The target is a DUF1659 domain-containing protein from Mitsuokella, possibly a single domain of it, with this sequence: MATQRTNITTSLKIKVENGTTNTGTVKYATRTFSSINPEISDEDLLAVGQGLGALQSHDVGDIQRLENATMITG

The starting design is a 79-residue helical minibinder: SAFAKLMKSRYSKLKGLSVDEDYEEAIEVATAIIEELMGPEEAEEFKEMVKRDPKKAIKGVRMLHKAFKKIIEDYEKSQ

Predicted structure:
């Protein structure tokens, strides 16, 4: 029986600037979008993250891709 | 695939739109996408941004339109 991945999920994380610390360091808040198509390219996912970030008031920092899968024997 | 299928449904309404010529409809569709993806509080903040700074709002809508159009086209091409 071959080992397989199941329940493959991809999430988009958008870090937005949310104020500064007492020393002037930028603080970030993270917005996470689950249920992203796991086959989406990094280029396309980045473009989506930039577009969604532009639709809210805070400046966009990092955009991250998070993937998870469950390993099983088939 | 759930995200892509959902965005294909939403984007089909945007596919024939020009953001510059159909600005009000583009804003309504973008608001619905934001509410679905980010929740009603974020959708309300977007509505306020449209009133306060329409140039920023249209820029964001153009970026999102371009991104979703490319995703849908690539998905259809891979069929």
């Amino acid at each position: 029986m071959a080992t397989q991945r199941t329940n493959i999920t991809t999430s988009l994380k958008i870090k937005v600037e949310n104020g500064t610390t007492n020393t002037g360091t930028v603080k970030y808040a993270t917005r996470t979008f689950s249920s992203i198509n796991p086959e989406i390219s990094d280029e396309d996912l980045l473009a989506v993250g930039q577009g969604l970030g532009a639709l809210q008031s805070h400046d966009v920092g990092d955009i991250q891709r998070l993937e998870n899968a469950t390993m099983i024997t088939g | 695939s759930a995200f892509a299928k959902l965005m294909k449904s939403r984007y089909s309404k945007l596919k024939g739109l020009s953001v510059d010529e159909d600005y009000e409809e583009a804003i309504e569709v973008a608001t619905a996408i934001i509410e679905e993806l980010m929740g009603p509080e974020e959708a309300e903040e977007f509505k306020e941004m449209v009133k306060r700074d329409p140039k920023k709002a249209i820029k964001g809508v153009r970026m999102l339109h371009k991104a979703f159009k490319k995703i849908i086209e690539d998905y259809e091409k891979s069929q």

All structures and outcomes here are computational predictions, not experimental measurements.

The binder's fourth helix lies along a target helix, with L64 against target G51, L52 and L55, A67 against target A47 and V48, and K70 in a salt bridge with target D44. From helices 2 and 3, I34, F46 and M49 gather around target L55, while L37 and M38 cover target F33. F3, in helix 1, meets target I36 and V48. Each round edits the baseline, the best design so far. Residues belong to the binder unless marked as the target's.

Problem: How does L37→D/A57→S affect predicted binding?

Solution: It is essentially unchanged, and the baseline stays. L37 originally rests on target F33 and L52, while A57 grazes target L55. The edited binder cannot be placed reliably, so the tie does not show that this nonpolar patch accepts aspartate.

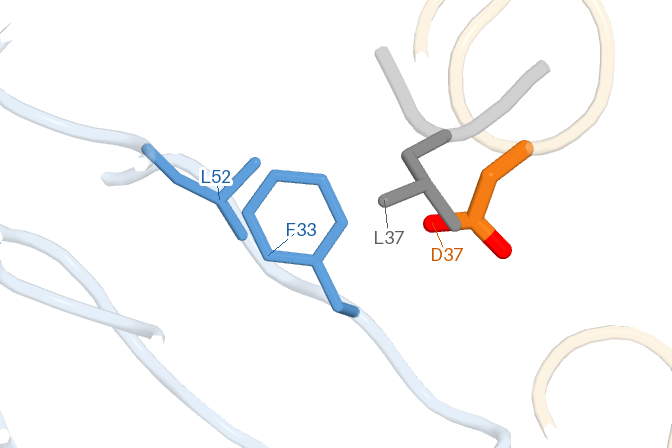
L37→D beside target F33 and L52, with the old side chain gray, the new one orange and target residues blue. Each close-up shows one of several predicted models, with close polar atoms joined by dashes; the description keeps to bonds found in a majority of the models.

Problem: Where does F3→N/G60→I rank?

Solution: Lower, and its pose is uncertain. Asparagine probably cannot replace the ring lying on target I36 and V48, and isoleucine may crowd the spot where helix 4 passes target G51, A54 and L55. Either edit could be responsible.

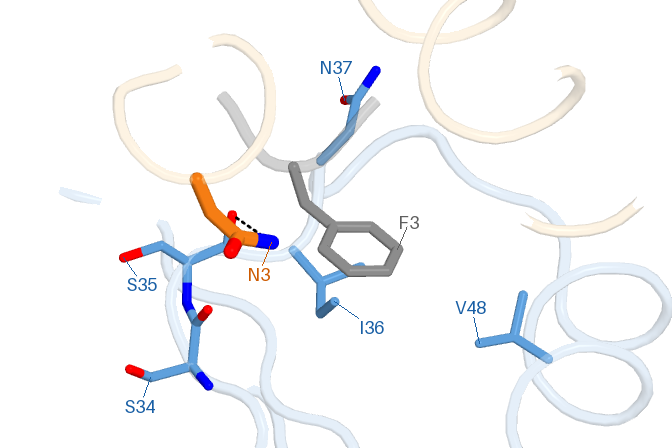
F3→N with target S34 through N37 and V48.

Problem: What follows from K13→Q/I71→V?

Solution: Predicted binding improves, and both edits enter the baseline. Position 13, in helix 1, has no lasting target contact either way. In helix 4, the smaller valine keeps target D44 and trades target V48 for I40, while K70 and D74 gain packing and F68 loses it. The helix may settle differently, though neither edit is isolated.

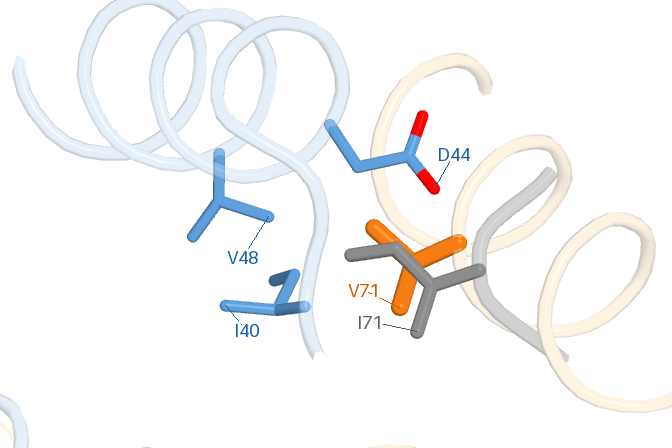
I71→V with target I40, D44 and V48.

Problem: How does G60→L/D74→E fare?

Solution: It ranks far lower, without a dependable pose. Glutamate retains the negative charge that D74 holds near target D44, and leucine adds bulk where glycine skims the target helix. Crowding would fit both this result and G60→I, but each comes with another edit.

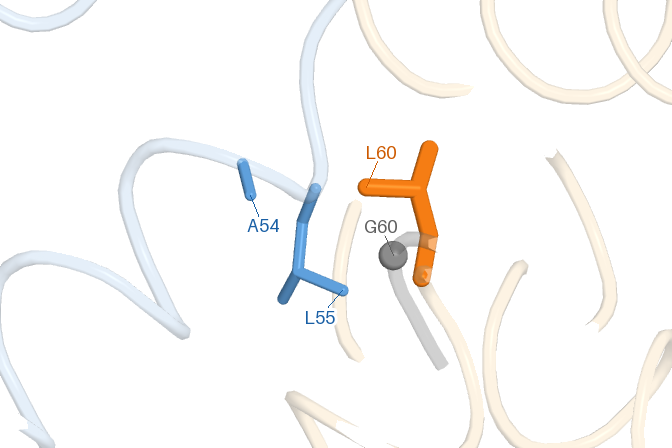
G60→L with target A54 and L55.

Problem: What does the calculation make of A30→G/I34→L, both in helix 2?

Solution: It favors the pair, which is carried forward. G30 brushes target L55, where alanine had no steady contact, and L34 packs there as isoleucine did. F68 also regains target V48. Removing a methyl group and moving a branch may ease the fit around target L55.

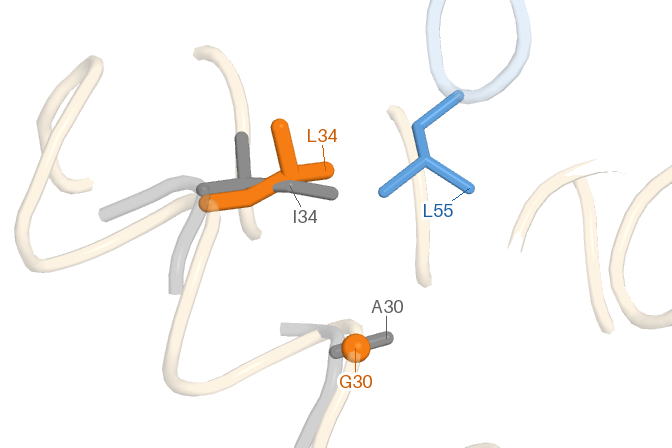
I34→L/A30→G with target L55.

Problem: How does A4→M/K70→R compare with the baseline?

Solution: It ranks lower. Position 4 merely shifts a faint contact from target S35 to N37. Arginine forms salt bridges with target E43 and D44, where lysine reached only the latter, but F68 loses target V48 and M38 loses a backbone hydrogen bond to target R31. Those losses may outweigh the extra charge pair.

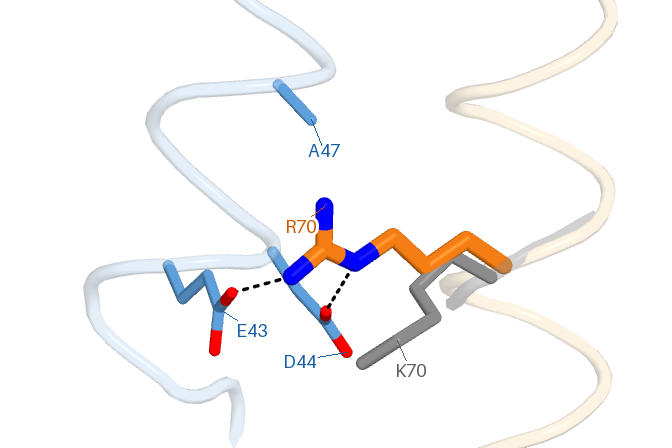
K70→R with target E43, D44 and A47.

Problem: What is the effect of F68→E, in helix 4?

Solution: Predicted binding is reduced. Phenylalanine covers target V48, whereas glutamate finds no stable partner on the target, and L37 also loses target L52. A carboxylate appears poorly suited to this hydrophobic surface.

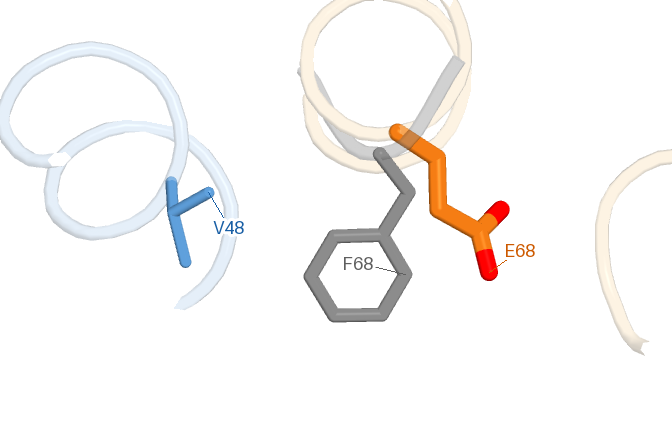
F68→E with target V48.

Problem: Where does L34→M/E42→Q/F46→R rank?

Solution: Higher, and it becomes the baseline. Flexible M34 keeps target L55 and adds target Q56. In helix 3, Q42 replaces a salt bridge to target R31 with a hydrogen bond, and R46 exchanges ring packing on target L55 for a hydrogen bond to its backbone. F3, I33 and E45 gain target L52, L55 and H58, respectively. No single edit can be credited.

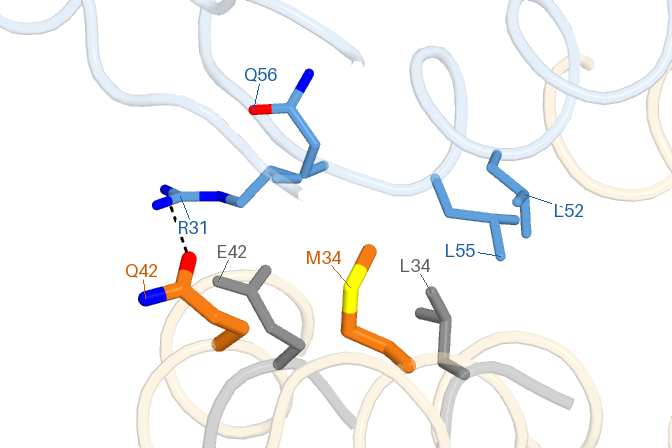
L34→M/E42→Q with target R31, L52, L55 and Q56.

Problem: What happens with L37→A/L64→F/A67→Q?

Solution: The calculation strongly disfavors it. A37 keeps target F33 but no longer reaches target L52. F64 meets the same residues as leucine, and Q67 gives up target V48 while gaining target G51 and a hydrogen bond to target Q50. M63 and V71 each lose a contact, suggesting that the added bulk displaces helix 4.

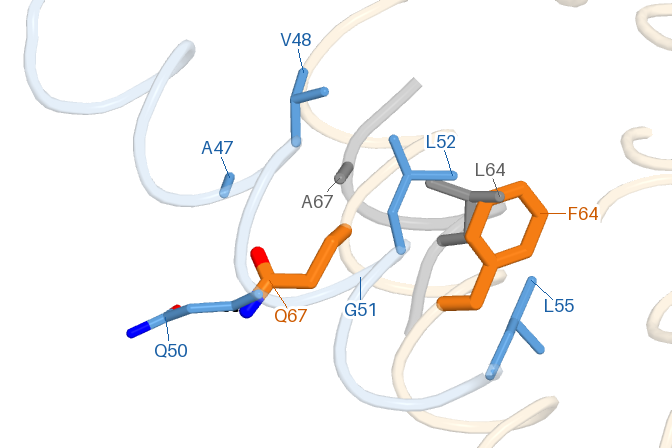
L64→F/A67→Q with target A47, V48, Q50, G51, L52 and L55.

Problem: How does A67→I fare?

Solution: It is predicted to impair binding greatly. Isoleucine keeps alanine's contacts with target A47 and V48 and adds target D44, but distant hydrogen bonds from S1 to target S35 and from Q42 to target R31 disappear. A larger residue here probably shifts the whole binder, which could also apply to glutamine.

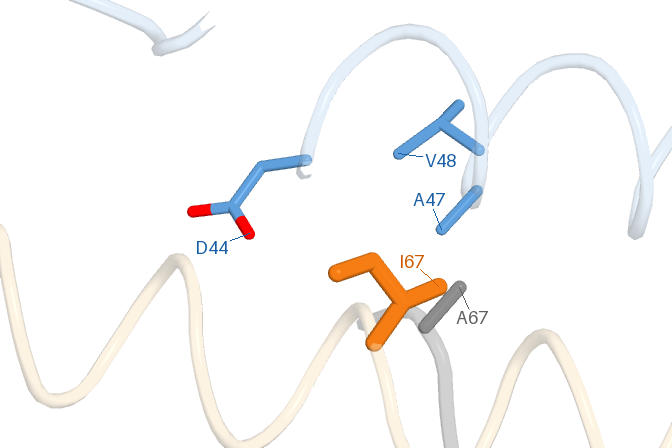
A67→I with target D44, A47 and V48.

Problem: What does M49→T, in helix 3, do?

Solution: The design ranks lower. Both side chains touch target S57, but with threonine, F3 loses target V48 and Q42 loses its hydrogen bond to target R31. The local contacts do not explain the decline.

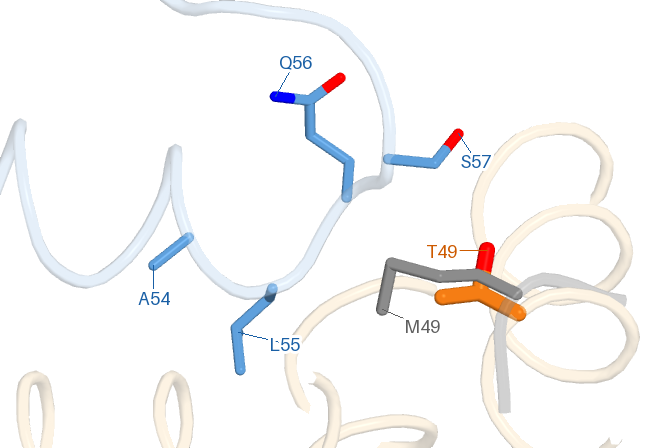
M49→T with target A54 through S57.

Problem: How does predicted binding respond to M38→L, in helix 2?

Solution: It improves, and L38 joins the baseline. Leucine lies against target R31 and F33 just as methionine does, while M49 gains target Q56 and L37 loses target L52. The less flexible leucine may fit this strand surface better, although the contacts give no clear reason.

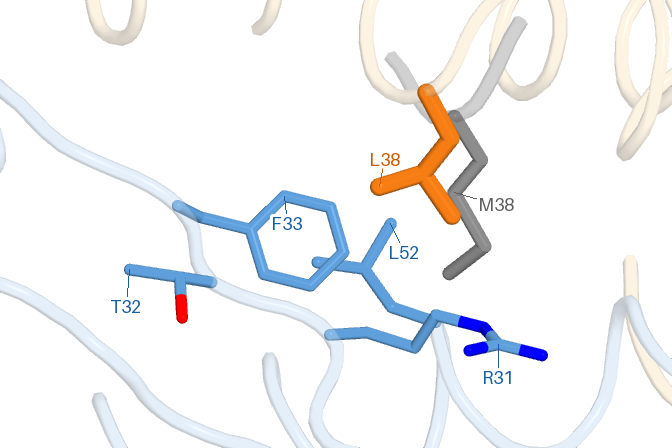
M38→L with target R31, T32, F33 and L52.

Problem: Where does L38→Q/V61→E/Y75→M stand?

Solution: It ranks far lower. Q38 retains leucine's partners and adds a hydrogen bond to the backbone of target T32. E61, like valine, only grazes target L55, and M75 rests on target N37, which tyrosine merely brushed. The cost of stripping water from polar groups near target F33 and L55 may exceed these gains.

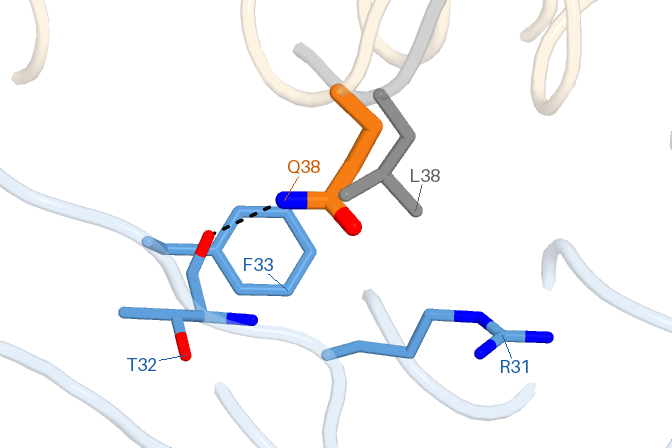
L38→Q with target R31, T32 and F33.

Problem: What follows from I33→E/M34→W/V71→R?

Solution: Predicted binding is greatly reduced, and no trustworthy pose emerges. In the baseline, I33 and M34 cover target L55, and V71 meets target I40 and D44. Two new charges and a large ring could disrupt that packing, but the cause remains uncertain.

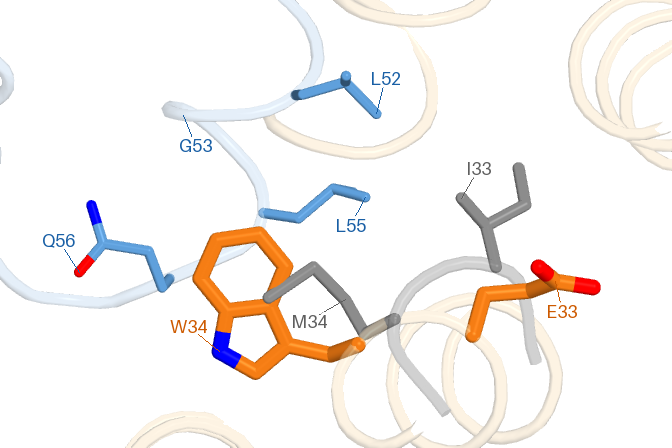
M34→W/I33→E with target L52, G53, L55 and Q56.

Problem: How does the calculation judge L38→Y/K70→H?

Solution: The pair is heavily disfavored. Tyrosine still contacts target R31 and F33, but Q42 loses its hydrogen bond to that arginine. Histidine, shorter and mostly neutral, replaces lysine's salt bridges to target E43 and D44 with packing and a hydrogen bond to the latter. Crowding and lost charge pairing may both contribute.

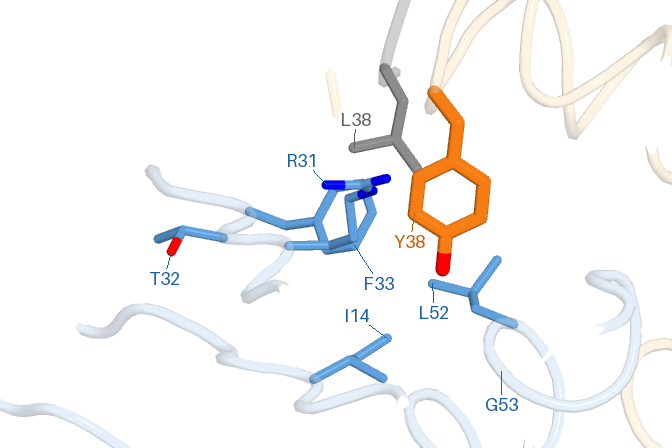
L38→Y with nearby target residues, including R31, T32, F33 and L52.

Problem: What is the result of M34→F/K56→L?

Solution: Predicted binding falls sharply. F34 keeps target L55 and Q56, yet I33 and F3 lose packing, as though the rigid ring pushed them away. In helix 4, L56 touches target S57, but lysine's hydrogen bond to that backbone is gone. The two effects cannot be separated.

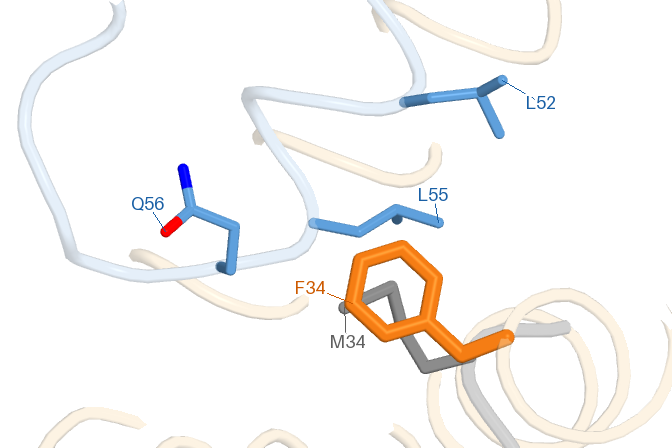
M34→F with target L52, L55 and Q56.

Problem: How does R46→I compare with the baseline?

Solution: It ranks much lower. Isoleucine lies against target L55, but its side chain cannot donate arginine's hydrogen bond to that backbone. F3, I33 and M34 also lose contacts that arrived in the round introducing R46, suggesting that arginine helps position the surrounding interface.

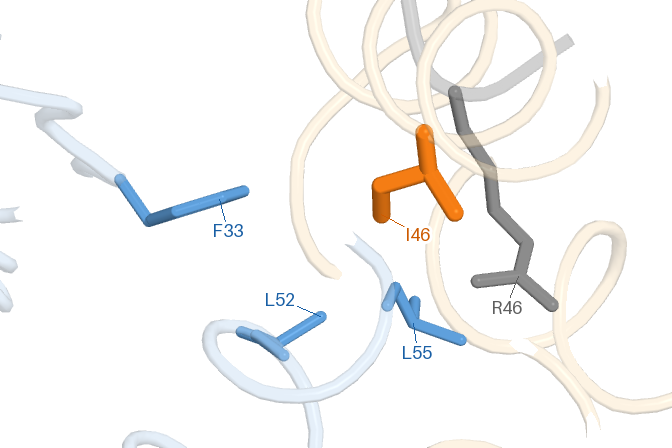
R46→I with target F33, L52 and L55, the old binder laid onto the new pose.

The best design is the baseline established by M38→L. It carries K13→Q/A30→G/I34→M/M38→L/E42→Q/F46→R/I71→V, ranks far higher than the start and has a confidently predicted interface.

Its sequence is: SAFAKLMKSRYSQLKGLSVDEDYEEAIEVGTAIMEELLGPEQAEERKEMVKRDPKKAIKGVRMLHKAFKKVIEDYEKSQ

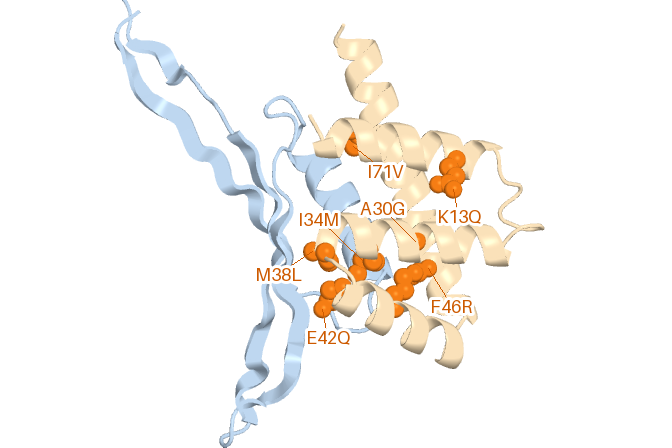
The final complex, with the target pale blue, the binder pale orange and side chains that differ from the start as orange spheres.

Against this target, the predictions favor closely fitted nonpolar side chains: I33, M34 and L64 around target L55, F3 and F68 on target V48, L37 and L38 on target F33, and V71 on target I40. Around them, they favor polar partners: R46 and K56 for the backbone of target L55 and S57, Q42 for target R31, and K70 for target E43 and D44. Single edits give the clearest preferences: leucine over methionine at binder position 38, arginine over isoleucine at 46, methionine over threonine at 49, alanine over isoleucine at 67, and phenylalanine over glutamate at 68.

With less certainty, because the edits come in groups, the predictions favor keeping glycine at binder position 60 and lysine at 70, and avoiding aromatic rings at 34, 38 and 64 or new negative charges near target L55. An added local contact is no guarantee of better predicted binding, especially when contacts elsewhere give way.